# Antibody Fv design review: barnase inhibitor

The target is a barnase inhibitor from Pseudomonadota.

Target sequence: MRQGESEAIISAAQTRERCIFDVALDGLTDKGQILDALAQRFDMPRWFGHNWDALYDCLTDLSWLPGKGYVLVLTKVAPDTRAASILTDLLTDCCEYWQDRGVPFHVFAQTTRSADAA

Starting Fv, numbered sequentially along each chain: VH: QVQLVQSGAEVKKPGASVKVSCKAFGYTFTSYSIHWVRQAPGQGLEWVGWIKPKRGDTNYAQKFQGRVTMTRDTSISTAYMELSRLRSDDTAVYYCARMQEYYIYFTDDDYWGQGTMVTVSS VL: DIQMTQSPSSVSASVGDRVTIACRASQSVSDELNWYQQRPGKAPQLLIYAANILHSGVPSRFSGSGSGTDFTLTINSLQPEDFATYYCQQIRIYPTTFGGGTKLEIK

Modelled complex:
């Protein structure tokens, strides 16, 4: 029975009319590859600078993706890498930014450790 | 498999301190916050605070500010909670846990230690 | 701090019954509300997070609903293993706070 919790998360976000961004990171550890995956999924504007600061600026803007709130579902996150650590801190800052403004911005993360447990 | 194993029960007198340990197994210790939650006998759950093991950042409930210190030793994947100037109403089971965060939900987080009974009596 | 009020504080029910447990927050917590089950002598276990998402391995007879300040945990067709204490928890604002608990006892 185990459809991932990701399907339940996505269904709940749809019911709440939130913009949904499901990204499988596939165990990627390289900064550039992670940024590319996120840039593609968020349809980042041409001025996206392909660095962590640019990612933060885009995720705290989102004006090209207007909605009542946002849900990011990350799967296959490689835990224990510098890139994953920086991304986690960055996303935490994004959540705080939107929380202060009353806009739902939630991140649900599943690491590759789940695959190791299977 | 993820597991959190806590140190054994403690009996203390009022005014003393207690230090409870929480050893993590089966995952990368530095990647997840460790929360501490206590439960007085027959009572509900009360959050004490968290520690982020990577850099040692902490966040304590105001009720415990000034009396609680959370630390960790990353070389042995162990978190610690020390509570000082103990009172009889600090008698409780103290749990360490990896639980859902209010900023980022790790969908496979729900791991609790077995609990450590701390009894404060004269 | 956000106070979480649960009702009832205890309930007696029979196997097969439907039970509803309420949780009210003193201010809006949006959907950032968890439900835990605690069996006697055991640590709590997560049942539901984000108000209505079942944690991995939780049977479908459990469901959560609500948003803002009023939340409900429902257990359909109670099983013997469901007799435990249930806690809601808000995670919107630190300190994260729990409801006072609802003890579900066999009739």
């Amino acid at each position: 029975m185990r459809q991932g919790e990701s399907e339940a998360i996505i269904s709940a976000a749809q019911t709440r009319e939130r913009c949904i961004f499901d990204v499988a990171l596939d165990g990627l550890t390289d900064k550039g590859q992670i940024l590319d995956a996120l840039a593609q999924r968020f349809d980042m504007p041409r001025w996206f600078g392909h660095n962590w600061d640019a990612l933060y600026d885009c995720l705290t803007d989102l004006s090209w993706l207007p909605g009542k709130g946002y849900v990011l579902v990350l799967t296959k996150v490689a835990p224990d890498t510098r890139a994953a650590s920086i991304l986690t801190d960055l996303l935490t800052d994004c959540c705080e930014y939107w929380q202060d403004r009353g806009v739902p911005f939630h991140v649900f993360a599943q690491t590759t450790r789940s695959a190791d447990a299977a | 498999q993820v597991q959190l194993v806590q140190s054994g029960a403690e009996v203390k007198k009022p005014g003393a301190s207690v230090k409870v340990s929480c050893k993590a197994f089966g995952y990368t210790f530095t990647s997840y916050s460790i929360h501490w939650v206590r439960q007085a006998p027959g009572q509900g759950l009360e959050w004490v605070g968290w520690i982020k093991p990577k850099r040692g950042d902490t966040n304590y409930a105001q009720k415990f500010q000034g009396r609680v210190t959370m630390t960790r030793d990353t070389s042995i994947s162990t978190a610690y909670m020390e509570l000082s100037r103990l009172r009889s109403d600090d008698t409780a089971v103290y749990y360490c846990a990896r639980m859902q965060e209010y900023y980022i939900y790790f969908t496979d987080d729900d791991y609790w230690g077995q609990g450590t009974m701390v009894t404060v009596s004269s | 701090d956000i106070q979480m009020t649960q009702s009832p504080s205890s309930v007696s029910a029979s196997v097969g019954d439907r039970v509803t447990i309420a949780c009210r927050a003193s201010q809006s917590v949006s959907d950032e509300l968890n439900w835990y089950q605690q069996r006697p002598g055991k640590a709590p276990q997560l049942l539901i997070y984000a108000a209505n998402i079942l944690h991995s391995g939780v049977p479908s007879r459990f469901s959560g609903s609500g948003s803002g300040t009023d939340f409900t945990l429902t257990i359909n067709s109670l099983q013997p293993e469901d007799f435990a204490t249930y806690y809601c928890q808000q995670i919107r604002i630190y300190p994260t706070t729990f409801g006072g608990g609802t003890k579900l006892e066999i009739k």

All structures here are predicted, and every outcome is a computed assessment of the interface, not a measurement.

## Heavy CDR3 and the target strand

Round 1 combines heavy Y105W with light H55R and is strongly disfavored by the calculation. In the parent, the best design so far, heavy Tyr105 forms backbone hydrogen bonds with target Val107 and Ala109 and rests against Phe108, while light His55 only grazes target Glu5. The variant cannot be placed reliably. A bulkier ring may disturb the strand pairing, but either swap could be responsible.

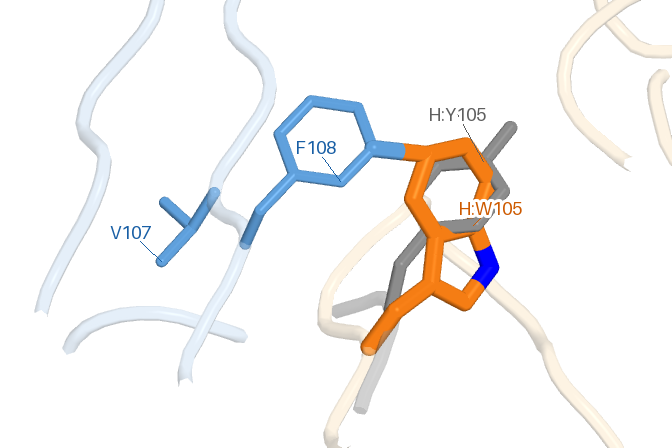
Heavy Y105W near target Val107 and Phe108, with the old side chain gray, the new one orange and target residues blue. Only one of the repeated predictions is pictured each time, with dashes for its possible hydrogen bonds; the description keeps to bonds found in a majority of the models.

Round 2, heavy T107Y with light I53F, is predicted to be very damaging. Heavy Thr107 pairs with the backbone of target Ala109, and light Ile53 lies against target Ile9 and Phe108. No dependable binding geometry emerges for the variant, possibly because one or both sites lack room for a ring.

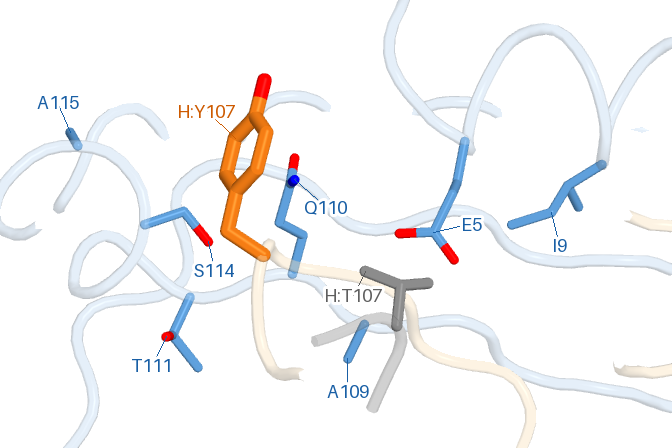
Heavy T107Y, overlaid on the parent's pose, near target Glu5, Ala109 and Gln110.

## The light-chain rim and the target helix

Light E32D and light R92Y make round 3 a better predicted binder, and both carry forward. Light Asp32 keeps the hydrogen bond to target His106, although the shorter side chain gives up its packing there. Light Tyr92 retains the backbone hydrogen bond to target Gln99 and now also packs against that residue. The added surface may help, but the two effects cannot be separated.

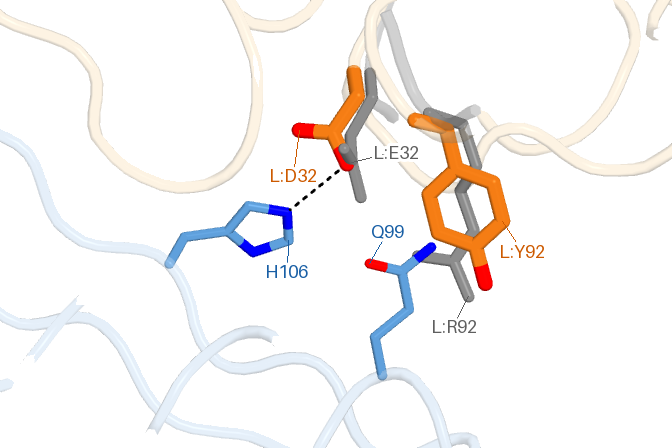
Light R92Y and light E32D beside target Gln99 and His106.

With heavy I104N and light Y92L in round 4, the modelled interaction gets much weaker. Heavy Ile104 sits between helix and strand, among target Thr88, Leu91, Thr92 and Val107. A polar amide probably suits this largely nonpolar site poorly, and the light swap removes the ring beside target Gln99. The variant's placement is too uncertain to confirm either explanation.

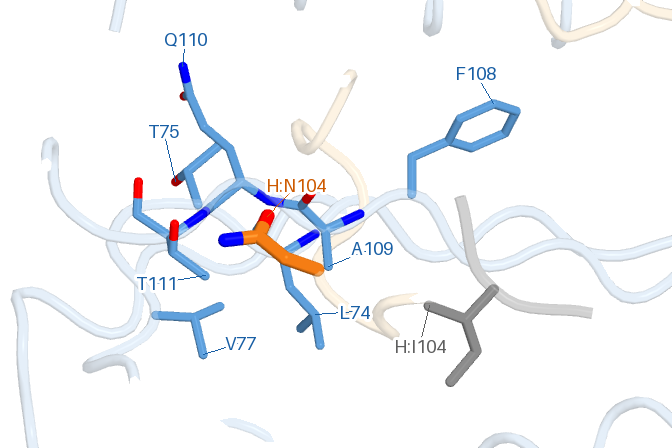
Heavy I104N, overlaid on the parent's pose, with target residues including Leu74, Val77 and Phe108.

## The CDR1 loops

Round 5 pairs heavy S31N with light D32L and underperforms in silico. Heavy Asn31 keeps serine's hydrogen bond to target Asp80 and adds one to the backbone of Pro79. Light Leu32 touches target His106 but cannot hydrogen-bond to it, and light Ile53 loses contact with target Phe108. These losses may outweigh the gains, which include new hydrogen bonds elsewhere.

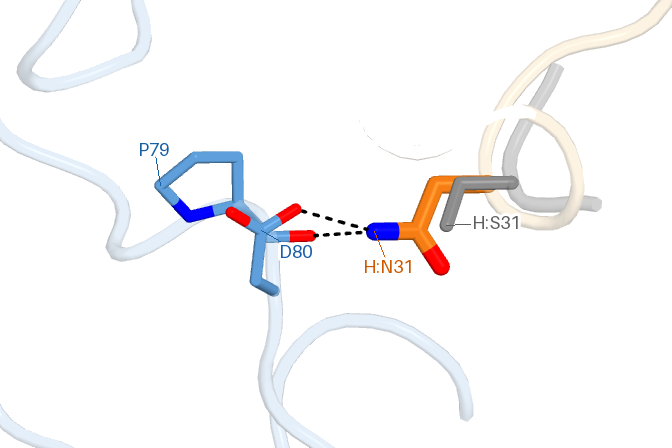
Heavy S31N beside target Pro79 and Asp80.

## The nonpolar center and its flanks

The swaps of round 6, heavy F106Y and light I53V, are predicted to be tolerated, with no clear change, so the parent stays. Heavy Tyr106 trades packing against target Thr88 for a hydrogen bond, keeps Ala109 and reaches Thr111. The smaller light Val53 holds target Ile9 but loses Phe108. A gain and a loss may cancel, or both may matter little.

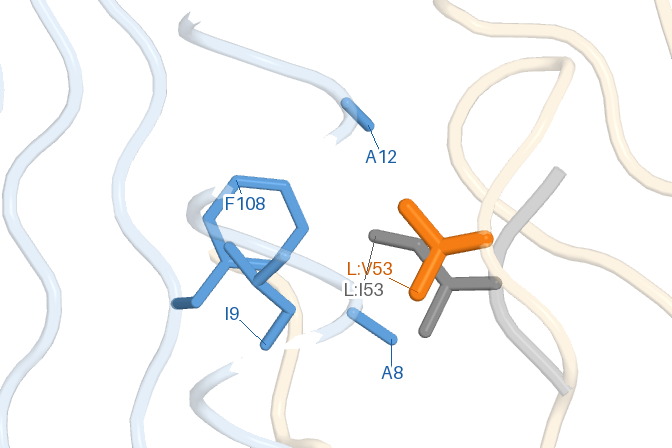
Light I53V near target Ala8, Ile9, Ala12 and Phe108.

Round 7 tries heavy I104V with light I53Y and yields a far poorer predicted binder. Heavy Val104 still meets target Leu91, Thr92 and Val107, but no longer Thr88. Light Tyr53 adds target Ala12 to Ile9 and Phe108, while nearby light Tyr49 loses its hydrogen bond to target Glu5. Valine may underfill its site, or the new ring may displace its neighbor.

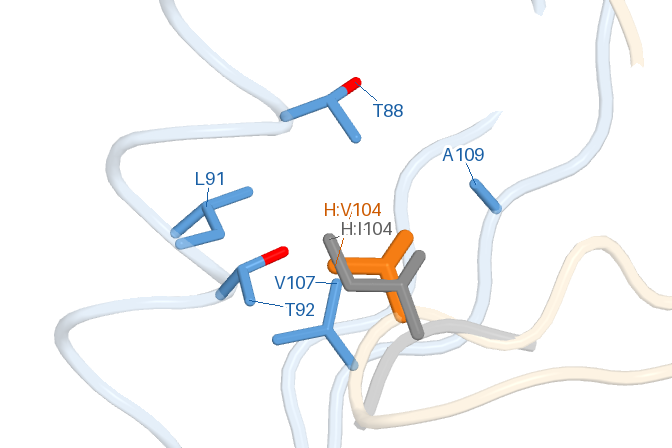
Heavy I104V among target Thr88, Leu91, Thr92 and Val107.

In round 8, heavy Y105F plus light S30D is heavily disfavored by the calculation. Heavy Phe105 preserves the strand pairing and the contact with target Phe108. Light Ser30 only brushes target His106, whereas aspartate forms a salt bridge with target Arg18. Heavy Ser31 loses its hydrogen bond to target Asp80, but the contacts do not explain so large a drop.

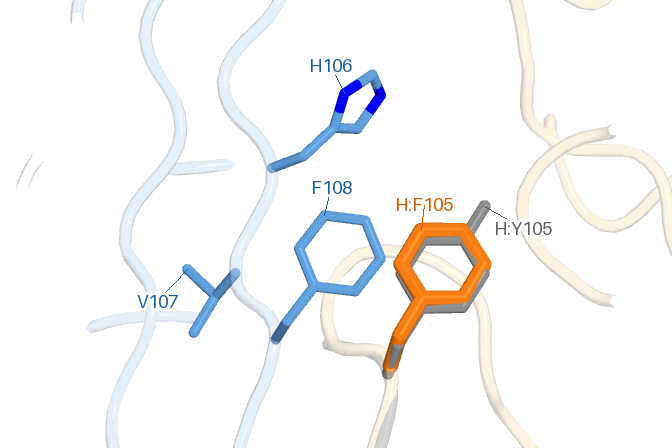
Heavy Y105F alongside target His106, Val107 and Phe108.

Heavy Y32F and heavy I104D, in round 9, are predicted to be severely damaging. Heavy Tyr32 makes only marginal contact with target Pro79 and Thr111, whereas heavy Ile104 occupies the site by target Leu91 and Val107. The cost of burying a charge there is the likelier cause, though the variant has no trustworthy pose to inspect.

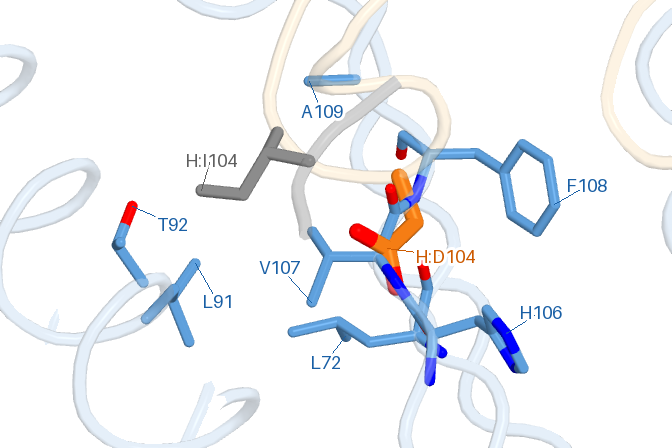
Heavy I104D, overlaid on the parent's pose, near target Leu91, Thr92 and Val107.

Round 10 introduces light D31Y and light Y49A, and it underperforms badly in silico. Light Asp31 forms salt bridges with target Arg16 and Arg18. Light Tyr49, a framework residue, hydrogen-bonds to target Glu5 and covers Phe108. Removing both the charge and the ring plausibly explains why the model finds no convincing arrangement.

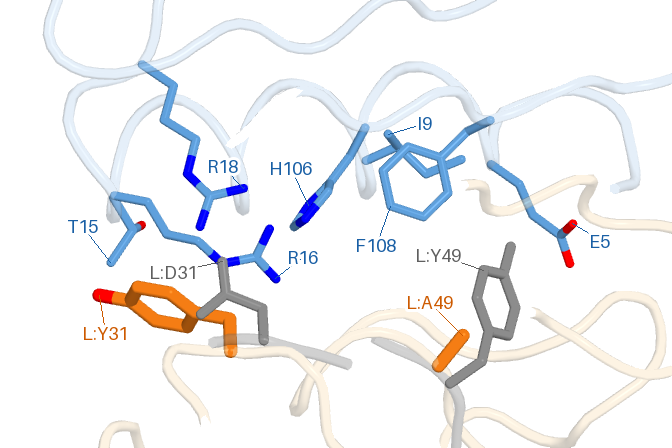
Light D31Y and light Y49A with target Glu5, Arg16, Arg18 and Phe108.

## Heavy CDR3 and the charged edges

Round 11 brings heavy Y103F and heavy T107V, and the modelled interaction gets stronger, making this the parent. Heavy Phe103 keeps tyrosine's contacts with target Thr92, Cys95 and Glu96, so the hydroxyl appears dispensable. Heavy Val107 retains the backbone bond to target Ala109 and adds packing against Phe108 and Gln110. Valine has threonine's shape with a methyl in place of the hydroxyl, which may suit these neighbors better. Light Ile53 also gains contact with target Ala12.

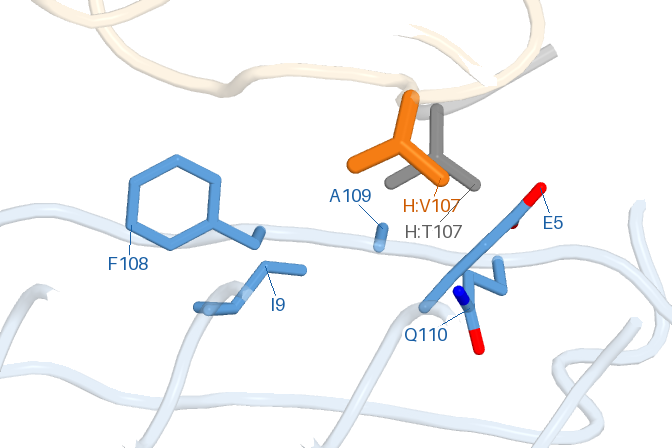
Heavy T107V near target Phe108, Ala109 and Gln110.

Heavy F103L with light D31E is favored by the calculation in round 12, and both swaps are kept. Heavy Leu103 stays against target Cys95 and Glu96 but releases Thr92, suggesting that no ring is needed. Light Glu31 preserves the salt bridges to target Arg16 and Arg18, and its longer side chain also reaches His106. Heavy CDR1 meanwhile exchanges hydrogen bonds to target Asp80 for new packing, so the source of the gain is uncertain.

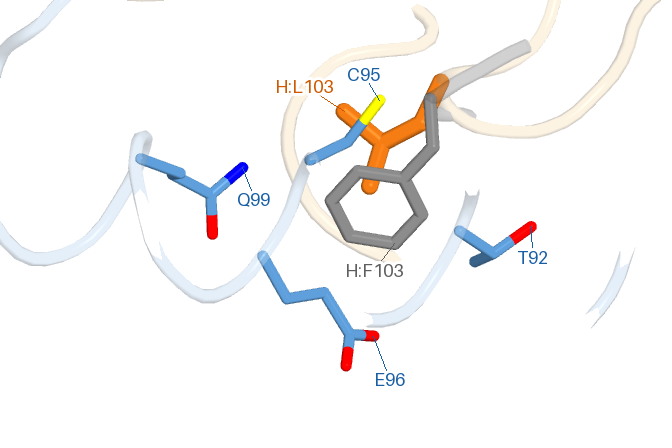
Heavy F103L beside target Thr92, Cys95, Glu96 and Gln99.

Round 13, heavy S31D with light S30N, gives a much poorer predicted binder. Heavy Ser31 lies against target Pro79 and Asp80, and aspartate here puts two negative charges close together, a likely source of repulsion. Light Ser30 skims target His106, while asparagine finds no consistent partner. Heavy Tyr32, heavy Tyr102 and light Tyr49 also lose some packing.

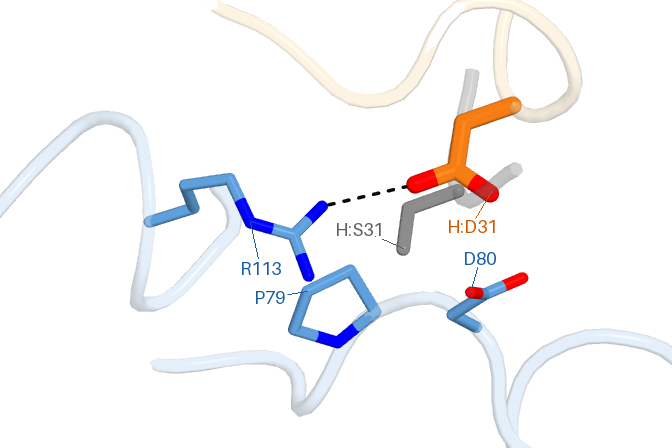
Heavy S31D near target Pro79, Asp80 and Arg113.

With heavy Y102R and light Y49R in round 14, the modelled interaction weakens sharply. Heavy Tyr102 rests on target Thr92 and Glu96 and hydrogen-bonds to the latter. Arginine replaces this with a salt bridge to target Glu96 and a hydrogen bond to Gln99. Light Arg49 loses tyrosine's bond to target Glu5 and scarcely reaches Ile9 and Phe108. The new polar contacts apparently do not repay the lost aromatic packing.

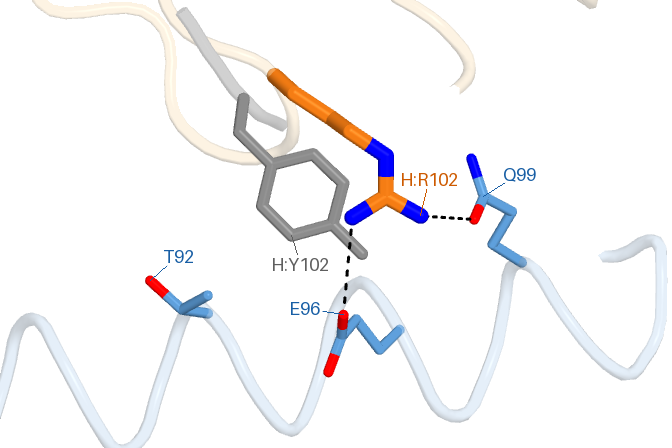
Heavy Y102R beside target Thr92, Glu96 and Gln99.

## The whole interface

The best design comes from round 12 and far outperforms the start in silico, with a confidently predicted interface. It carries heavy Y103L and T107V, plus light D31E, E32D and R92Y.

Final Fv: VH: QVQLVQSGAEVKKPGASVKVSCKAFGYTFTSYSIHWVRQAPGQGLEWVGWIKPKRGDTNYAQKFQGRVTMTRDTSISTAYMELSRLRSDDTAVYYCARMQEYLIYFVDDDYWGQGTMVTVSS VL: DIQMTQSPSSVSASVGDRVTIACRASQSVSEDLNWYQQRPGKAPQLLIYAANILHSGVPSRFSGSGSGTDFTLTINSLQPEDFATYYCQQIYIYPTTFGGGTKLEIK

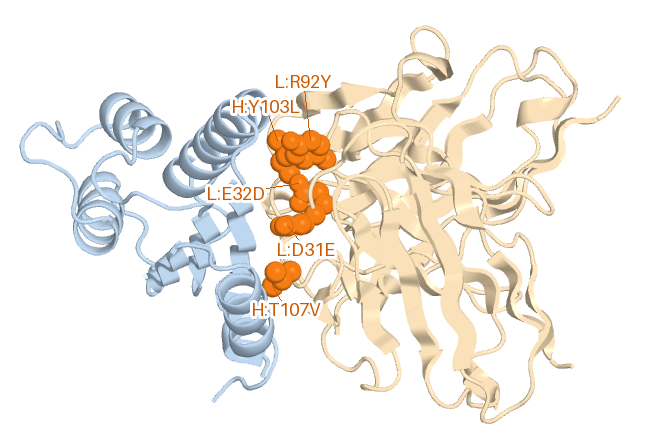
The final complex, with the target pale blue, the binder pale orange and side chains that differ from the start as orange spheres.

Because every round changes two residues, preferences at single positions are inferences. The predictions favor a heavy CDR3 that pairs its backbone with target Val107 and Ala109, using tyrosine at heavy 105 and a compact valine at heavy 107. Against the target helix, they favor heavy Tyr102, a nonpolar Leu103, Ile104, and either phenylalanine or tyrosine at heavy 106.

On the light chain, the favored pattern is an acid at 31 for target Arg16 and Arg18, aspartate at 32 for target His106, and tyrosine at 92 for target Gln99. Light Tyr49 and Ile53 cover target Ile9 and Phe108.

The calculations argue against smaller or polar residues at heavy 104, rings at heavy 107 or light 53, an acid at heavy 31, and replacing heavy Tyr105, light Ser30 or light Tyr49. An extra salt bridge or hydrogen bond does not by itself signal a better predicted binder.